# Side-chain changes at the interface of a minibinder with arginyl-tRNA synthetase

## The starting design

The target was an arginyl-tRNA synthetase from Bacillota, possibly a single domain of it, and the binder was a 78-residue miniprotein. All structures were computed, and every effect on binding was judged from the predicted interface rather than measured.

Target sequence: MDTKRTIAERIQTIVPELDQEQIVNLLEIPKNSDMGDLAFPAFSLARILRKAPQMIAADIAEKLDKTGFEKIEAVGPYINFFLDKKASLLMF

Starting binder sequence: SEAEKLVEELKKLAKEKGADWIFDVFKRFIELASKEKPEDKREFAELYLESAEEFAGKYGEEELFRLARKALEAAVEE

Co-folded model of the target and the binder:
Amino acid sequence: MDTKRTIAERIQTIVPELDQEQIVNLLEIPKNSDMGDLAFPAFSLARILRKAPQMIAADIAEKLDKTGFEKIEAVGPYINFFLDKKASLLMF
Amino acid sequence: SEAEKLVEELKKLAKEKGADWIFDVFKRFIELASKEKPEDKREFAELYLESAEEFAGKYGEEELFRLARKALEAAVEE
């Protein structure tokens, strides 16, 4: 399972204006371990959606299909992805 | 520029507070607003300021927010 491409596909389903490759390239690895395994900077969408970044993050995080993740949370202007470690191990 | 000077002040203050990760967010907001066309800068600055205020308030960093607001307003005025 390519986690970044899975995230990109699911975000694009919510925001069809986005290119999946752009989403993949925007994903970050948080330096703080409490911020998840991957983070998406929702503020990068403010130009398209014309909303405050924290509102974008909360809205998308609420709508995202969370299957295969331990949790997905909005934290300020970021969406943080926590991988399900048992599911990840089974996929290898 | 005045915006650049204020960003450096913000960076120093964030370092003193152990809040470099918040500075990184605010720097990105200032950069994004600075890249907008002059007619759009105020609209996006207002969106970024709303988010910066909410974010800083969650972590008790109102002083960082006030300095970030100054920097962003300077960037909008050019």

The binder met the target through helices 2 and 3 and the loop between them. On helix 2, V25, F29 and L32 covered a nonpolar surface formed by target F43, P53 and P77, while R28 paired with target E28. Binder E36 and E43 formed salt bridges with target R47 and R50, respectively. From F44 to F55, helix 3 ran along target residues 46 to 54 and on to the loop holding G76 and P77.

Each round altered the best design so far, called the template, and was compared with it.

## The central surface and its borders

Round 1 combined R28→Y, E50→S and E54→L, and the binder was predicted to bind far worse. Besides its salt bridge, R28 had rested on target F43 and hydrogen-bonded to target Y78. Binder E50 and E54 had touched target A52 and Q54. The variant could not be placed reliably, and the loss could not be assigned to any one change.

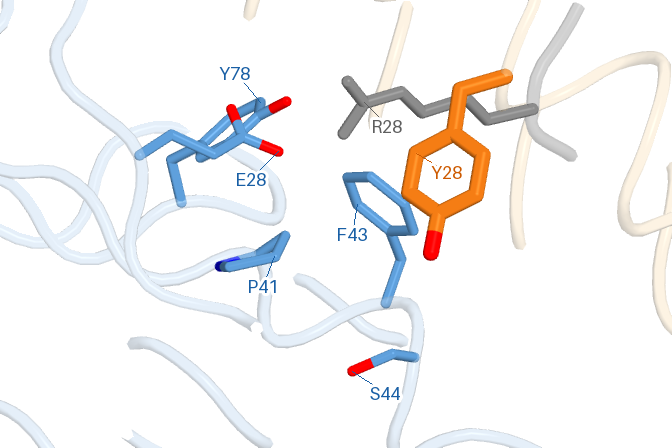
R28→Y beside target E28, F43 and Y78, with the old side chain in gray, the new one in orange and target residues in blue. In every panel, a dashed line is a polar contact in that particular model; some don't hold up in repeat predictions, and the text doesn't count them.

Predicted affinity fell sharply in round 2, following Y48→I. The tyrosine had lain against target A46 and P53, whereas the variant had no dependable position on the target. A shorter, branched side chain probably could not span the space that the flat ring had filled.

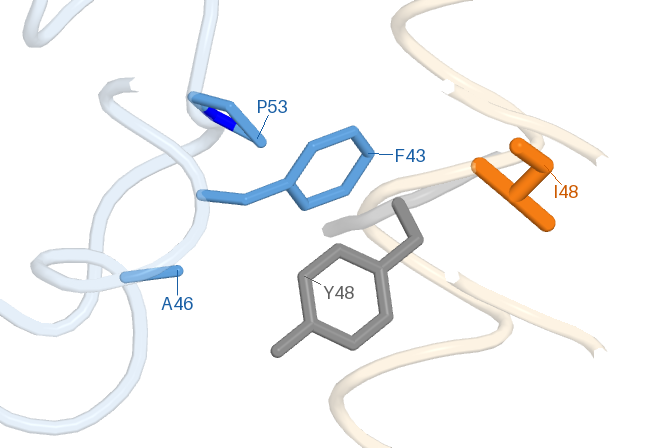
Y48→I near target F43, A46 and P53.

In round 3, F29→L weakened the modelled interface. The phenylalanine had reached target F43, P53 and P77, but the smaller leucine kept no lasting contact. New salt bridges, from binder D40 to target R50 and binder K58 to target E73, came with lost packing along helix 3. Among these neighbours, leucine apparently left the nonpolar surface underfilled.

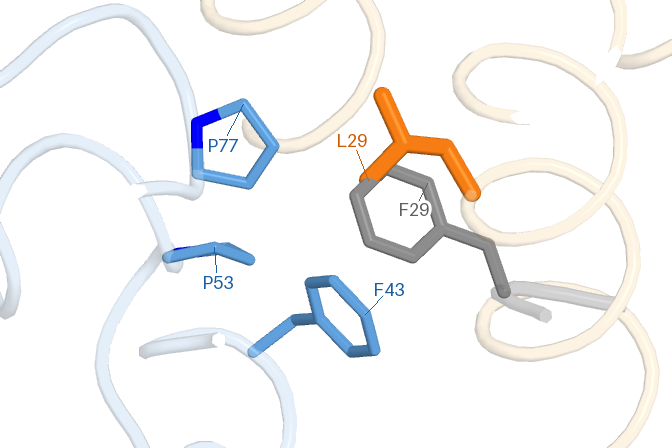
F29→L near target F43, P53 and P77.

Round 4 examined E36→N, L47→F and E50→K, and the computed result was a large loss of binding. Binder E36 had paired with target R47, binder L47 had fitted against target R50, K51 and A52, and binder E50 had touched that same alanine. No credible binding arrangement emerged. Added bulk and a more positive charge beside basic target residues were both plausible causes.

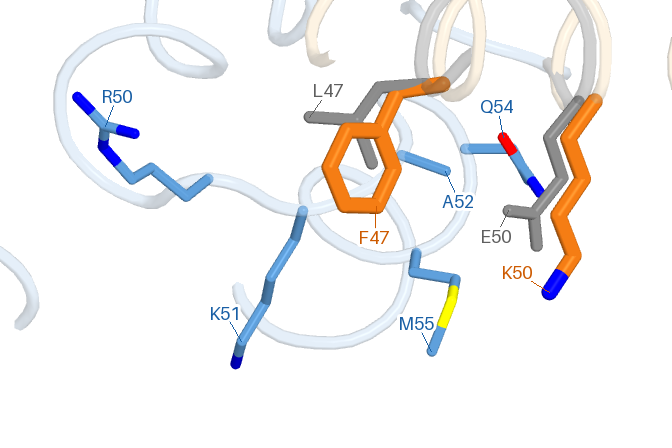
L47→F and E50→K, laid onto the template's pose, near target R50, K51 and A52.

The binder was changed by Y48→K in round 5, and severe impairment was predicted. The variant's placement was again uncertain. Lysine put a flexible, charged chain where the ring had met target A46 and P53. Together with the isoleucine result, this suggested that neither length nor nonpolar character alone could replace the tyrosine.

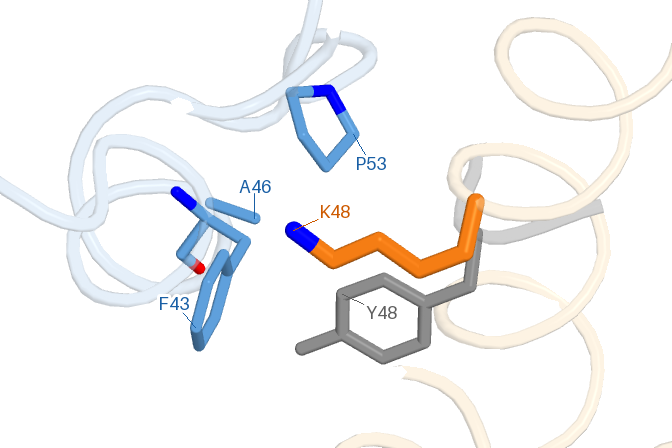
Y48→K, laid onto the template's pose, near target F43, A46 and P53.

Round 6, R28→D, gave what was probably a far worse binder, according to the prediction. No trustworthy complex was obtained. Aspartate was likely too short to reproduce the arginine's contacts with target F43 and Y78, and it would repel target E28 instead of pairing with it.

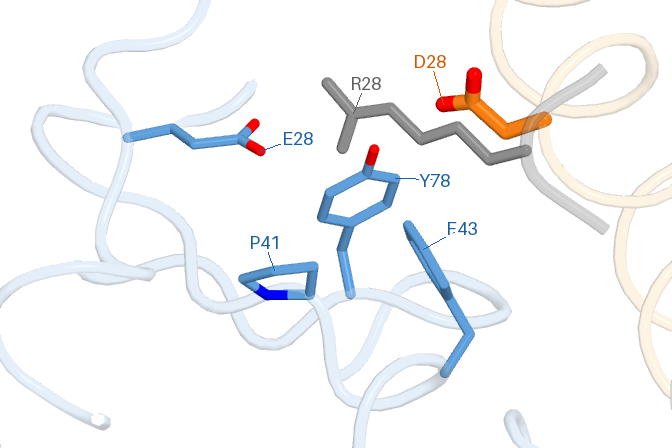
R28→D near target E28, P41, F43 and Y78.

With F44→V in round 7, the binder was expected to bind worse. The ring had covered target A46 and R47, while valine reached only the arginine. Binder L47 picked up the contact with target A46, but binder S51 lost its hydrogen bond to the backbone of target Q54. Valine may have been too short for this site, and it is also poorly suited to helices.

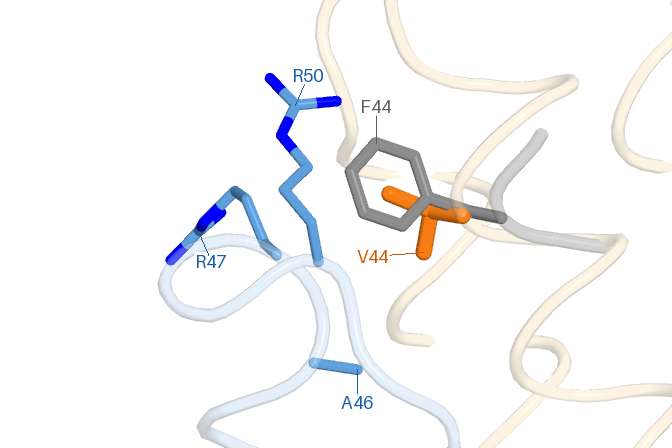
F44→V near target A46, R47 and R50.

Computed affinity decreased steeply in round 8, after V25→G and F29→L. Both original residues had rested on target P77, and the variant found no convincing pose. The outcome was more severe than for F29→L alone, suggesting that glycine removed further packing or loosened helix 2.

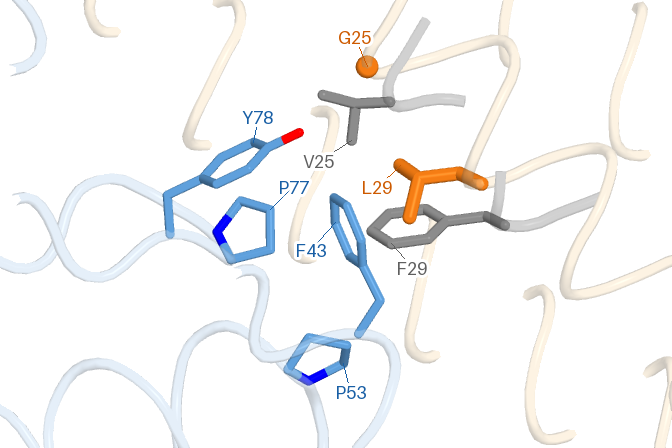
V25→G and F29→L near target F43, P53, P77 and Y78.

## The polar rim and peripheral positions

In round 9, E50→A was predicted to weaken the interface. The glutamate had leaned on target A52, whereas alanine only grazed target Q54. Binder F44 and S51 gained some packing, and binder E36 lost its packing against target R47. The longer side chain, or its negative charge near a basic stretch of the target, may have helped seat helix 3.

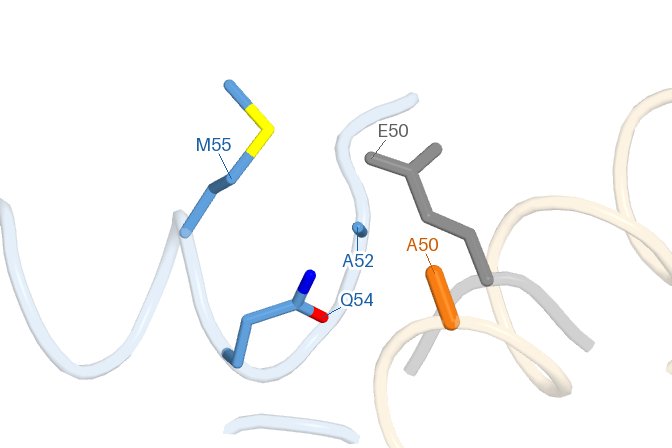
E50→A near target A52, Q54 and M55.

For E43→Q in round 10, the prediction was a loss of binding relative to the template. The salt bridge to target R50 became a hydrogen bond. Binder V25 and Y59 gained contacts with target Y78 and V75, respectively, without making up the difference. Because glutamine is nearly the same shape as glutamate, the missing charge was the likeliest cause.

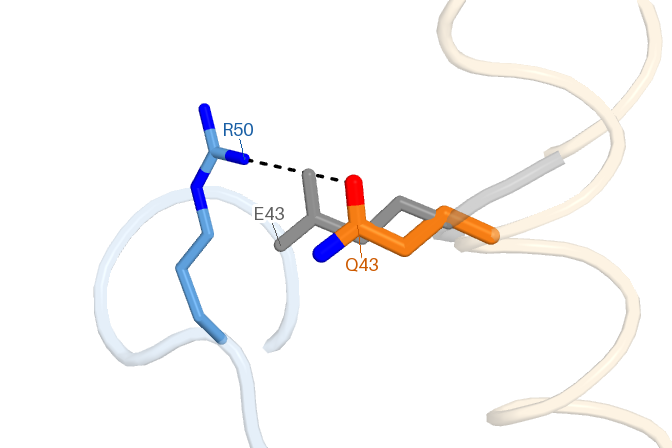
E43→Q beside target R50.

Round 11 introduced W21→F, and enhanced binding was predicted. Neither ring made a persistent contact with the target in this comparison, so the contacts did not explain the gain. The variant became the template.

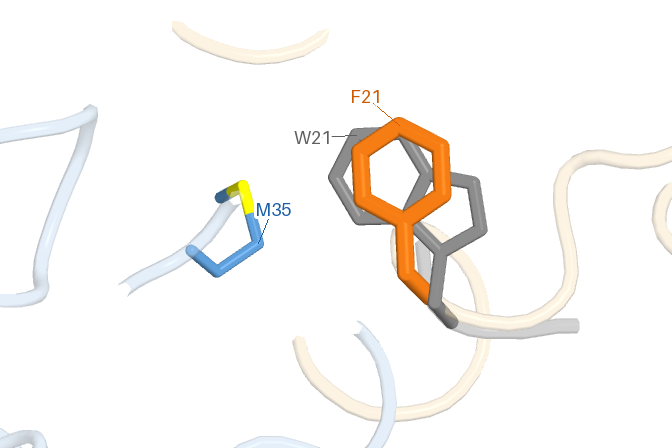
W21→F near target M35.

In round 12, S51→F with K58→Y was judged in the model to be probably a much poorer binder. The small serine had sat against target P53 and hydrogen-bonded to target Q54, including its backbone, while binder K58 had only brushed target G76. The variant could not be positioned with confidence. A ring at position 51 would remove those bonds and might crowd the interface, although neither change was tested alone.

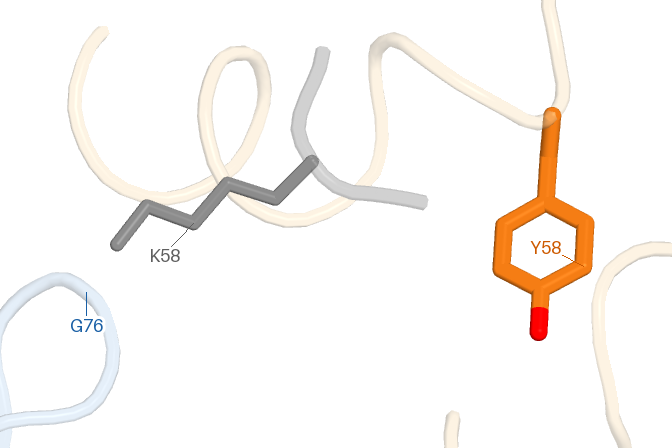
K58→Y, laid onto the template's pose, near target G76.

After E54→N in round 13, the binder was predicted to bind better, and the change was carried forward. Both side chains lay against target Q54. A shorter, neutral amide may have suited that glutamine, but the unchanged contact left the reason open.

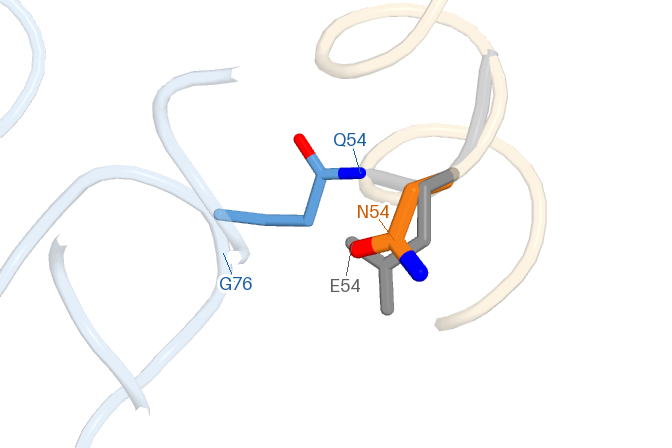
E54→N near target Q54 and G76.

## The aromatic patch and the flanking contacts

Predicted affinity increased in round 14, following V25→T, F29→L and F44→L. In the template, binder V25 had touched target Y78. Threonine, similar in shape but bearing a hydroxyl, kept that contact, added a hydrogen bond to the tyrosine and reached target F43. Binder L29 retained only target F43 from the phenylalanine's partners. Binder L44 lay along target R47 and R50, where F44 had by then touched only the first.

Elsewhere, binder D40 paired with target R50 and binder F55 reached target Y78. Binder E36 lost its packing on target R47, and binder S51 its bond to the target backbone. All three changes were kept, with none individually credited. Since F29→L had been unfavorable alone, its effect appeared to depend on the surrounding residues, or was outweighed by them.

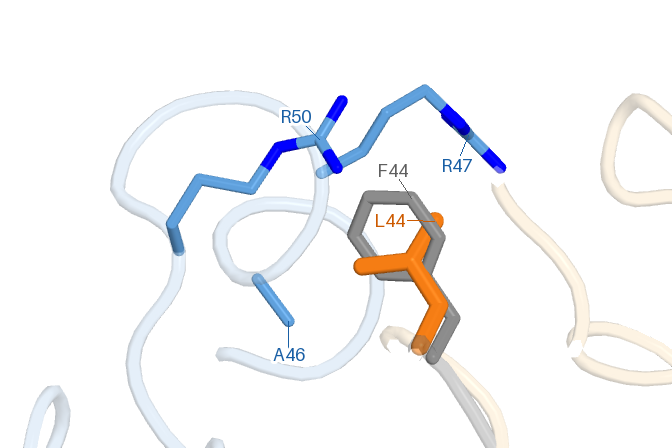
F44→L near target A46, R47 and R50.

In round 15, D24→E and K58→L strengthened the modelled interface, and both entered the template. Binder D24 had formed a salt bridge with target K31, whereas glutamate made no regular contact. Binder K58 had by then rested on target V75 and G76, and leucine touched only the valine. Fewer contacts thus accompanied a better prediction. A nonpolar partner for target V75 may have helped, as may the greater helix preference of glutamate over aspartate.

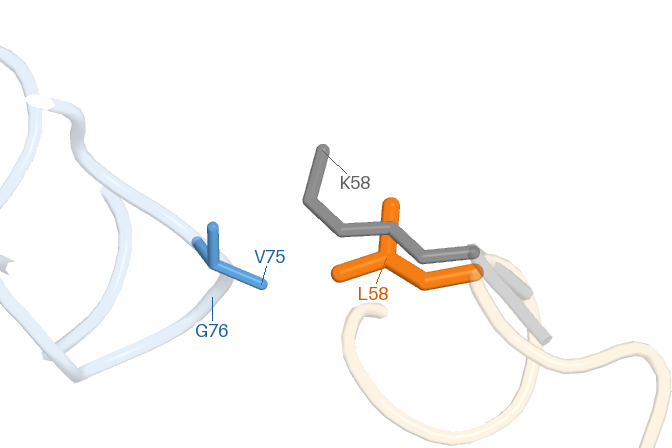
K58→L near target V75 and G76.

Round 16 tested R28→Y, L29→V and E36→D, and the computed outcome was a large loss against the template. Binder Y28 lay on target P41 and F43, as the arginine had, but could not form the salt bridge to target E28. Binder V29 still touched target F43, which binder Y48 now reached too. The shorter D36 no longer paired with target R47. Nonpolar contacts therefore survived, pointing to the lost charge pairs as a likely cause.

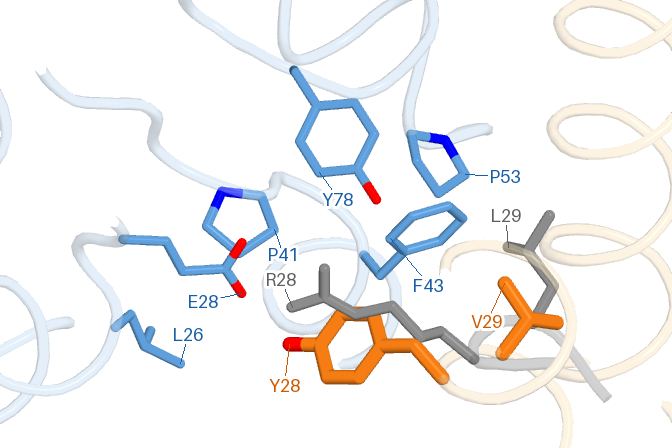
R28→Y and L29→V near target E28, P41, F43 and P53.

Round 17 made the change L47→W, and a major impairment of binding was predicted. Tryptophan kept the leucine's contacts with target R50, K51 and A52 and added target A46, while binder E50 gained a hydrogen bond to target Q54. However, binder Y48 came away from target A46 and P53, and binder D40 lost its salt bridge to target R50. The bulky ring seemed to gain its own contacts by displacing those of its neighbours.

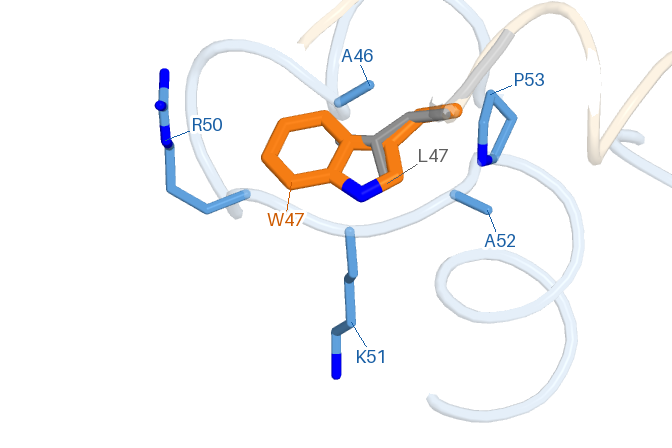
L47→W near target A46, R50, K51, A52 and P53.

## The resulting interface

The best design was the template from round 15, carrying W21→F, D24→E, V25→T, F29→L, F44→L, E54→N and K58→L. It was predicted to bind far better than the starting design, with a confidently modelled interface in which binder F21 now rested on target M35.

Final binder sequence: SEAEKLVEELKKLAKEKGADFIFETFKRLIELASKEKPEDKRELAELYLESAENFAGLYGEEELFRLARKALEAAVEE

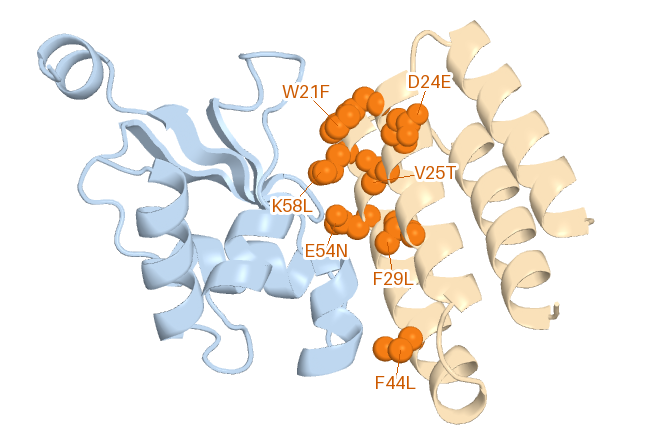
The final complex, with the target in pale blue, the binder in pale orange and side chains that differ from the start as orange spheres.

## What the target favors

The predictions favored a snug nonpolar centre bordered by complementary charges. In the binder, single changes most strongly supported R28 opposite target E28, the Y48 ring over target A46 and P53, and a medium-sized L47 against target R50 to A52. They also supported glutamate at binder positions 43 and 50, asparagine at 54 and phenylalanine at 21.

Support for the other positions came from combined changes or from contacts alone. The preferred design gathered binder T25, L29 and L32 around target F43, with the threonine bonded to target Y78. Binder E36 and D40 faced target R47 and R50, with binder L44 along both arginines. A small, polar binder S51 met target P53 and Q54, while binder F55 and L58 covered target P77, Y78 and V75.

The predictions disfavored an acid at binder position 28, isoleucine or lysine at 48, tryptophan at 47, valine at 44, alanine at 50 and loss of the charge at 43. Leucine at 29 was favored only in the company of T25 and L44. Overall, the modelled interface rewarded side chains sized to preserve their neighbours' packing and the charge pairs with target E28, R47 and R50.